Designing a minibinder against Cmr5

The target is the CRISPR type III-B/RAMP module-associated protein Cmr5, from Chloroflexota.

Target sequence: MQTLDQQYSATAYTQVLAIKKEKDYKKYGAMAHKLPILIHTAGLAQALEFVQSRGEPIQKRLIEHLAVTIGQGNTETLLQTVRNTSLSGYIRLTRQILAALLWYKRFAQSILDVDVTEAAGKDEVLS

Starting binder sequence: SDEEKKLVLKYVEKVMKKIIKDYIEEQAEYEGVEPEDFELTEEDIEFFKDVYEFLREYYLKALQ

Predicted complex (target, then binder):
Amino acid sequence: MQTLDQQYSATAYTQVLAIKKEKDYKKYGAMAHKLPILIHTAGLAQALEFVQSRGEPIQKRLIEHLAVTIGQGNTETLLQTVRNTSLSGYIRLTRQILAALLWYKRFAQSILDVDVTEAAGKDEVLS
Amino acid sequence: SDEEKKLVLKYVEKVMKKIIKDYIEEQAEYEGVEPEDFELTEEDIEFFKDVYEFLREYYLKALQ
Repeated sequence: MQTLDQQYSATAYTQVLAIKKEKDYKKYGAMAHKLPILIHTAGLAQALEFVQSRGEPIQKRLIEHLAVTIGQGNTETLLQTVRNTSLSGYIRLTRQILAALLWYKRFAQSILDVDVTEAAGKDEVLS
Repeated sequence: SDEEKKLVLKYVEKVMKKIIKDYIEEQAEYEGVEPEDFELTEEDIEFFKDVYEFLREYYLKALQ
């Protein structure tokens, strides 16, 4: 049986790798670096609502990926849980999201940011 | 009221200063420079303007 951290790492790796194919993958990576700071200072609910109301589609996929990673299924379920949970549940959910985001940040750097130009894989933007 | 709106905006400014400060400290550490020497990109500035506008709307809505 894997630890929760091992499960988070494996899921995050697969999902971030899939993002590399996308036109705006750098915006996803940038959001992964900024989102933990928003959560810490503004709060989990405010940070999630910010991305849902102001984020581009690729950035909203990060929220969907986080929901899957921590076992909330999808964005809608995650948001419902955030609104309806107890204080202790809210604190636990915040810790889970931040733990998952640690892996998303690492893979955004190693998978997405290591190839800082648009030259990675299927993208022919330079031509 | 005008007084309540003023207090909300002051709170949002305080939150935004903390967010930006924490971001600068983290990125400066990654870059190996002092926080005082780290400069936000234009993209970062636009991002934080969006966050400010969102938080302002969020908390002003709560007054109603």

All structures and binding outcomes here are computed predictions, not measurements.

Q: Phe54, in the binder's second helix, rests against the target's Gln46, Glu49 and Phe50. What happens when F54N exchanges its ring for a small amide?

A: The variant is far less likely to bind, by the model. Asn54 forms hydrogen bonds to the target's Glu49 and Ser53 and touches Phe50 and Arg54. These polar contacts probably cannot repay the loss of a large buried ring, since hydrogen bonds must compete with water. The starting sequence remains the working design, on which the next mutation is made.

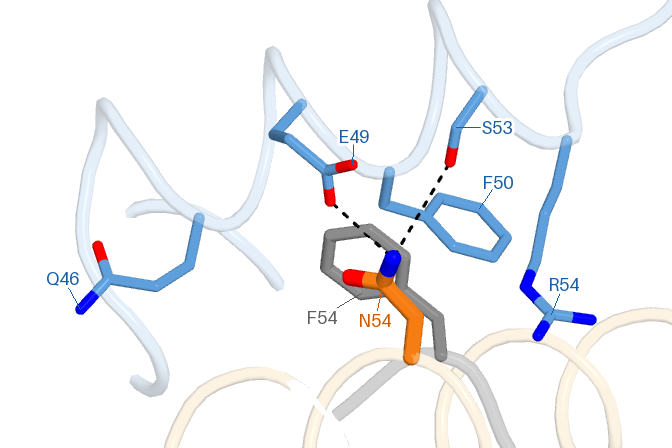
F54N, with the old side chain in gray, the new one in orange, and target residues Gln46, Glu49, Phe50, Ser53 and Arg54 in blue. Dashes in these pictures mark polar contacts in a single prediction; the description keeps to bonds found in a majority of the models.

Q: One turn along the same helix, the binder's Glu57 makes a salt bridge with the target's Arg54. How does E57V fare?

A: The calculation disfavors it, and it is dropped. Val57 has no lasting contact with the target, and the binder's Glu53 also loses its salt bridge to Arg54. A short, uncharged side chain cannot pair with arginine, and the lost charge pairing is the likely cost.

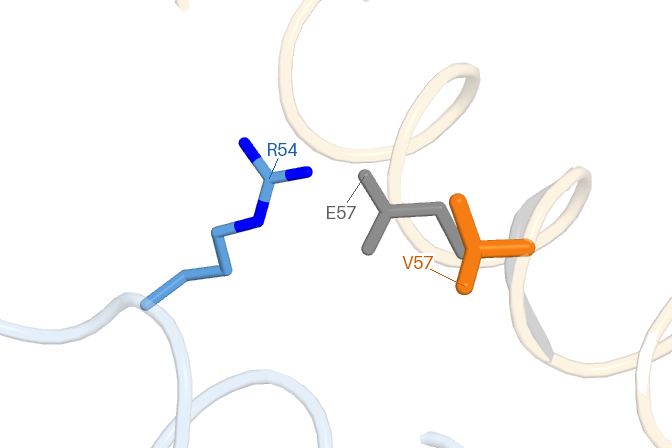
E57V, shown with the target's Arg54.

Q: Phe47, earlier in the binder's second helix, nestles among the target's Met31, Lys34, Leu38 and Phe50. What does F47N do?

A: The modelled interface deteriorates severely. The binder can no longer be placed reliably on the target, so no contacts can be assigned to Asn47. The ring presumably anchors the binder on a mostly nonpolar patch that a small amide covers poorly. Phe47 stays.

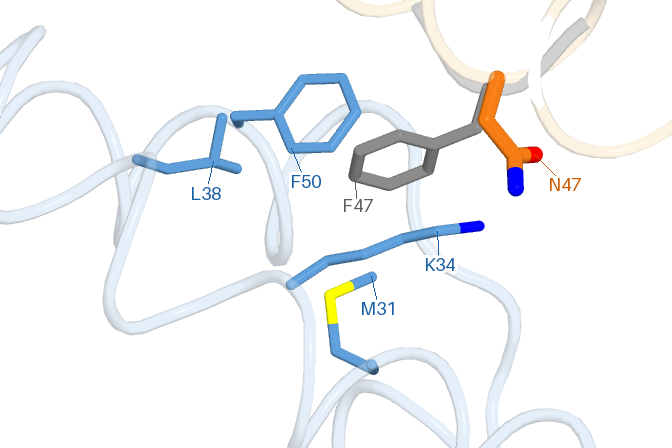
F47N, overlaid on the earlier design's pose, with the target's Met31, Lys34, Leu38 and Phe50.

Q: The binder's Asp50, also in the second helix, touches the target's Phe50 and forms a salt bridge with its Arg54. What follows from D50A?

A: By the model, this variant is less likely to bind. Ala50 still touches the target's Phe50 but has no charge to offer Arg54, which suggests that the carboxylate is the useful part of the aspartate. The working design keeps Asp50.

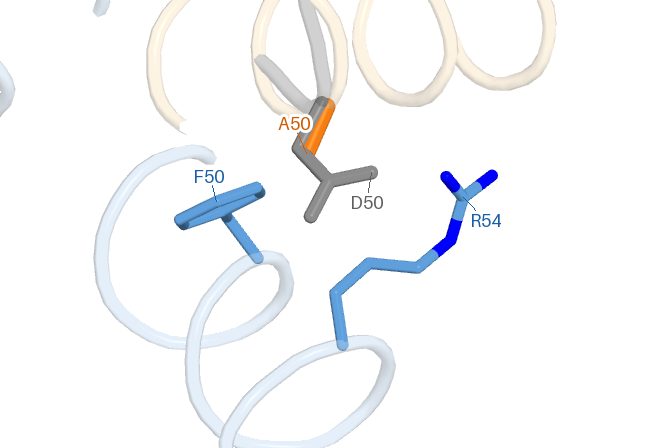
D50A beside the target's Phe50 and Arg54.

Q: Glu29, in the binder's first helix, makes no consistent contact with the target. Does shortening it with E29D matter?

A: The prediction is essentially unchanged. Asp29 keeps the negative charge and likewise finds no stable partner, so there seems little to gain or lose. The mutation is not carried forward.

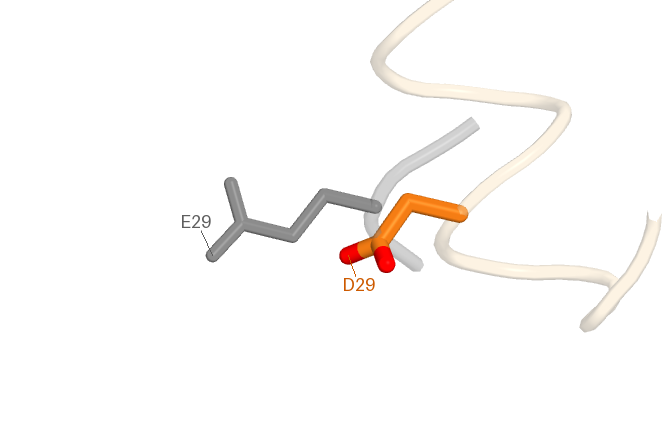
E29D, with no target residue near enough to be drawn.

Q: Val51, in the binder's second helix, lies against the target's Leu38 and Phe50. What is the effect of a bulkier side chain, as in V51F?

A: The calculation strongly favors it, and the variant becomes the working design. Phe51 keeps the valine's partners and also reaches the target's Ala42. Elsewhere, the binder's Val15 gains contact with the target's Thr41, while the binder's Glu53 loses its salt bridge to Arg54. The ring probably fills nonpolar space that valine left open, and the Glu53 bridge appears dispensable in this setting.

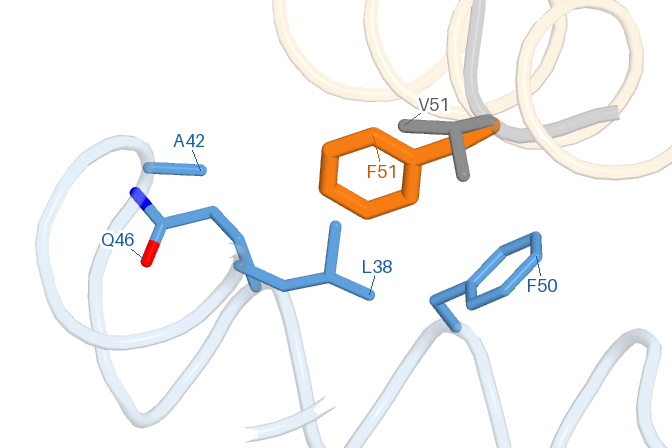
V51F among the target's Leu38, Ala42, Gln46 and Phe50.

Q: With Phe51 in place, the binder's Phe47 still meets the target's Met31, Lys34, Leu38 and Phe50. How does F47M, which keeps the position hydrophobic, compare?

A: Binding becomes much less likely, by the model, so Phe47 is retained. Met47 touches the target's Met31, Lys34 and Phe50 but misses Leu38, and added packing of the binder's Asp44 and Phe48 against Lys34 does not compensate. Together with F47N, this suggests that the site needs the size and flat shape of the ring as well as its nonpolar character.

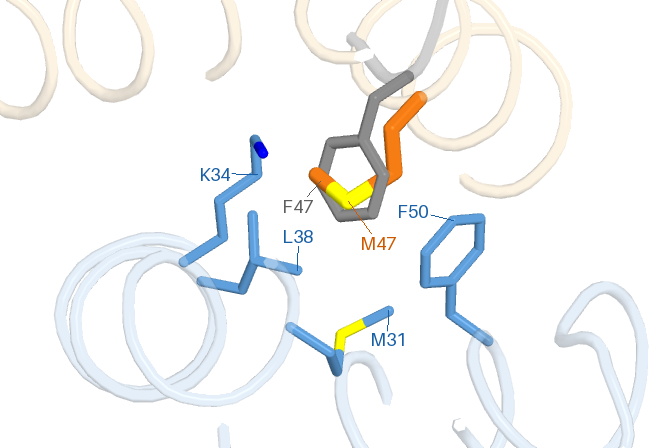
F47M with the target's Met31, Lys34, Leu38 and Phe50.

Q: The binder's Leu55, in the second helix, sits against the target's Ala42 and Gln46. What comes of L55H?

A: The modelled interface deteriorates sharply, and the variant is set aside. His55 makes a hydrogen bond to Gln46 but gives up the leucine's packing, and the binder's Phe54 also loses touch with Gln46. As with F54N, a new hydrogen bond seems a poor trade for a close nonpolar fit.

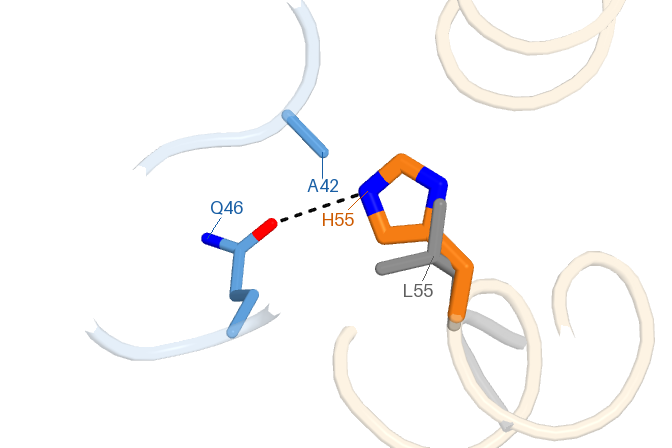
L55H next to the target's Ala42 and Gln46.

Q: Lys49, in the binder's second helix, has no regular partner on the target. What does reversing its charge with K49E bring?

A: The calculation has no real preference, and Lys49 stays. Glu49 does not engage the target either. Even on a helix central to the interface, a position without contacts can apparently accept either charge.

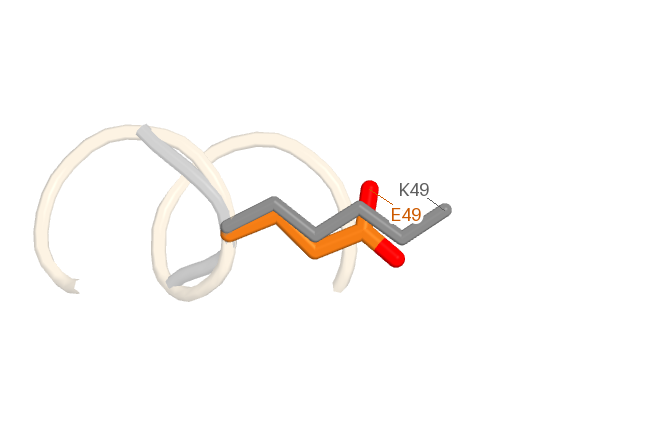
K49E, with no target residue within drawing range.

Q: In the binder's first helix, Tyr23 leans on the target's Lys34 and Ile37. How does the smaller ring of Y23H perform?

A: The variant is about as likely to bind as the working design, by the model. His23 holds on to Lys34 but no longer reaches Ile37, which suggests that this particular contact contributes little. The working design keeps Tyr23.

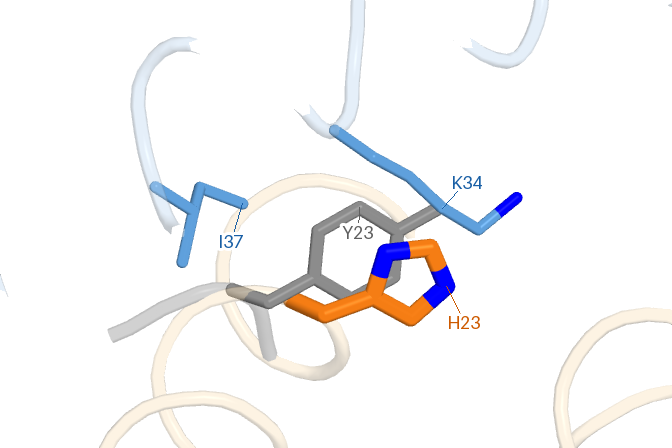
Y23H with the target's Lys34 and Ile37.

Q: In the working design, the binder's Asp50 touches the target's Phe50 and holds its Arg54 through both a salt bridge and a backbone hydrogen bond. What happens with D50Y?

A: It is heavily disfavored by the calculation and is discarded. Tyr50 touches the target's Phe50, but the links to Arg54 are gone. A new contact between the binder's Thr41 and the target's Ala120 does not offset this. Alanine and tyrosine both remove the charge, which is probably their shared problem. The ring's bulk may add a penalty, though the two were tested in different working designs.

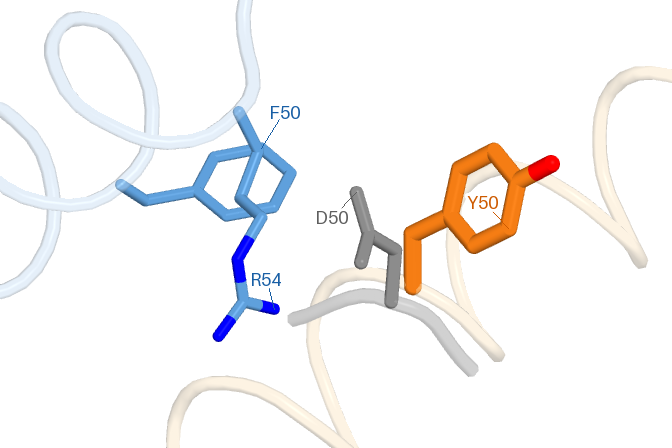
D50Y beside the target's Phe50 and Arg54.

Q: The binder's Phe51 contacts the target's Leu38, Ala42 and Phe50. What does F51K, with its long chain and charged tip, do there?

A: The model makes binding far less likely. It yields no dependable arrangement of the complex, so the contacts of Lys51 are unknown. A plausible reason is the cost of burying a charge on a nonpolar surface that accepts valine and prefers phenylalanine. Phe51 remains.

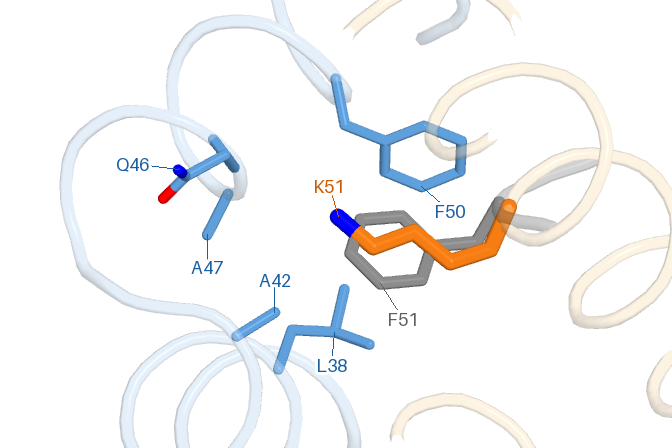
F51K with the target's Leu38, Ala42, Gln46, Ala47 and Phe50.

Q: Lys18, in the binder's first helix, lies alongside the target's Thr41. What results from removing its charge with K18Q?

A: The modelled interface holds roughly steady. Gln18 touches Thr41 as the lysine did, so the contact probably depends on the side chain's carbon stem more than on its charge. The mutation is not adopted.

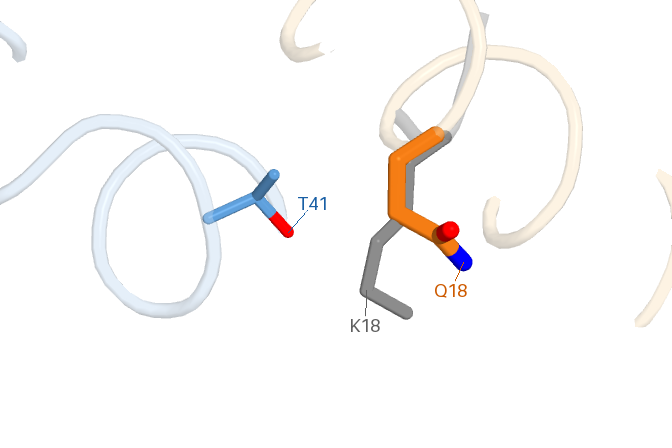
K18Q next to the target's Thr41.

Q: Tyr30, late in the binder's first helix, only grazes the target's His33 and Lys105. How does Y30K turn out?

A: The modelled interface improves, and Y30K joins V51F in the working design. Lys30 forms a salt bridge with the target's Asp113. The gain likely comes from replacing a loosely engaged ring with a flexible, positive side chain that can reach an acidic partner.

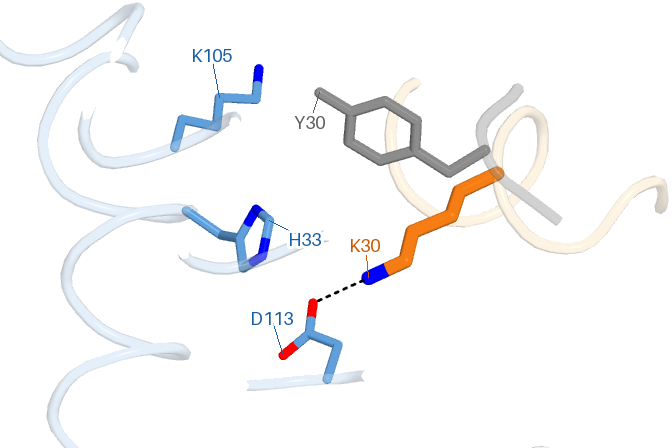
Y30K with the target's His33, Lys105 and Asp113.

Q: The binder's Glu29, now next to Lys30, still has no persistent contact with the target. What does E29D do in this setting?

A: Once again the calculation is indifferent, and Glu29 stays. Asp29 remains unengaged, so the new neighbor does not seem to give this position a role at the interface.

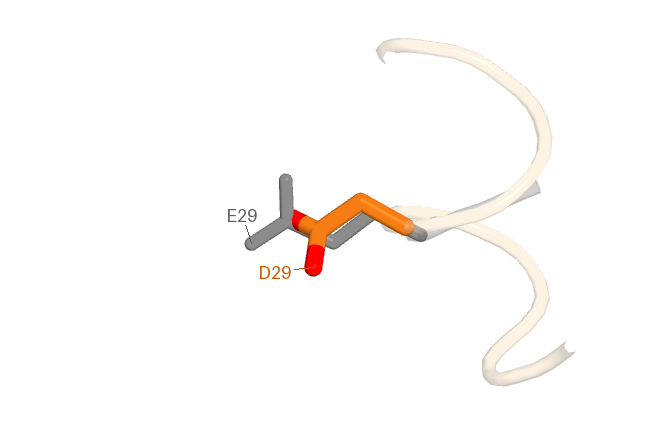
E29D in the design carrying Lys30, with no target residue close enough to show.

Q: Glu26, in the binder's first helix, forms a salt bridge with the target's Lys105. What is the outcome of making it nonpolar with E26L?

A: The variant is less likely to bind, by the model, and is not kept. Leu26 settles against the target's Ile37, but the salt bridge is lost. At this position, charge pairing appears to be worth more than an added hydrophobic contact.

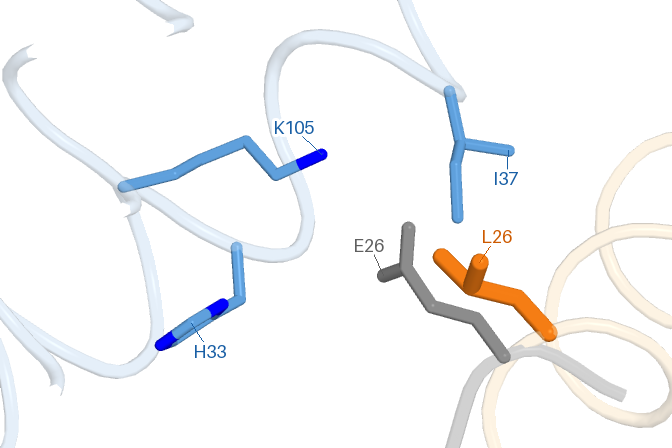
E26L with the target's His33, Ile37 and Lys105.

Q: Next along the binder's first helix, Gln27 just brushes the target's His33. How does Q27M compare?

A: The predicted likelihood of binding is about the same. Met27 has no sustained contact with the target, although the binder's Lys30 now rests against His33. These shifts may be too minor to matter, or may cancel, and the contacts do not settle which. Gln27 stays.

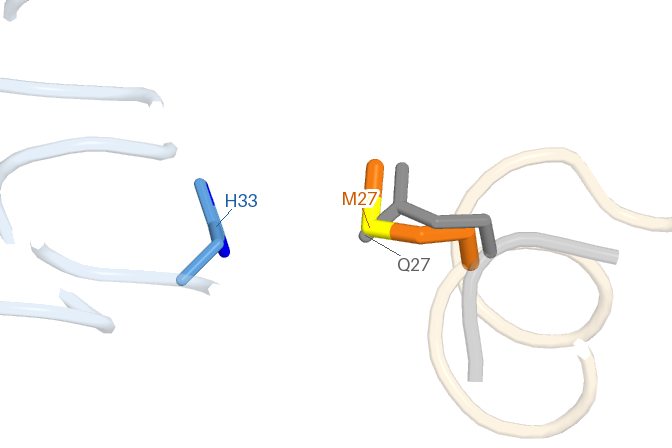
Q27M near the target's His33.

The best design overall is V51F+Y30K. By the model, it is far more likely to bind than the starting design, and its interface is predicted with confidence.

Final binder sequence: SDEEKKLVLKYVEKVMKKIIKDYIEEQAEKEGVEPEDFELTEEDIEFFKDFYEFLREYYLKALQ

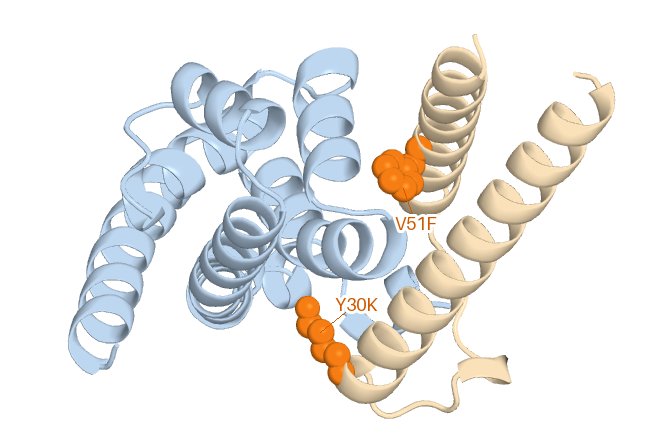
The whole final complex, with the target in pale blue, the binder in pale orange, and the side chains changed by V51F+Y30K as orange spheres.

Against Cmr5, the predictions favor a helix that lays large nonpolar side chains over the target surface around Met31, Leu38, Ala42, Gln46 and Phe50. The binder's Phe47, Phe51, Phe54 and Leu55 carry this core. Of the residues tried, phenylalanine is preferred at 47, 51 and 54, and leucine at 55. Polar or charged replacements in the core are strongly disfavored, even when they add hydrogen bonds, and methionine is no substitute for the ring at 47.

Around the core, the predictions favor matched charges: acidic side chains at binder positions 50 and 57 for the target's Arg54, an acid at 26 for its Lys105, and lysine at 30 for its Asp113. Trading those acids for nonpolar or aromatic side chains is best avoided. The final model also pairs the binder's Asp44 with the target's Lys34, and places the binder's Val15, Ile19, Phe48, Tyr58 and Tyr59 at the interface, though no variant tests them. Binder positions 18, 23, 27, 29 and 49 tolerate the mutations tried, so they look like the places with most room for change while the nonpolar core and its surrounding salt bridges are preserved.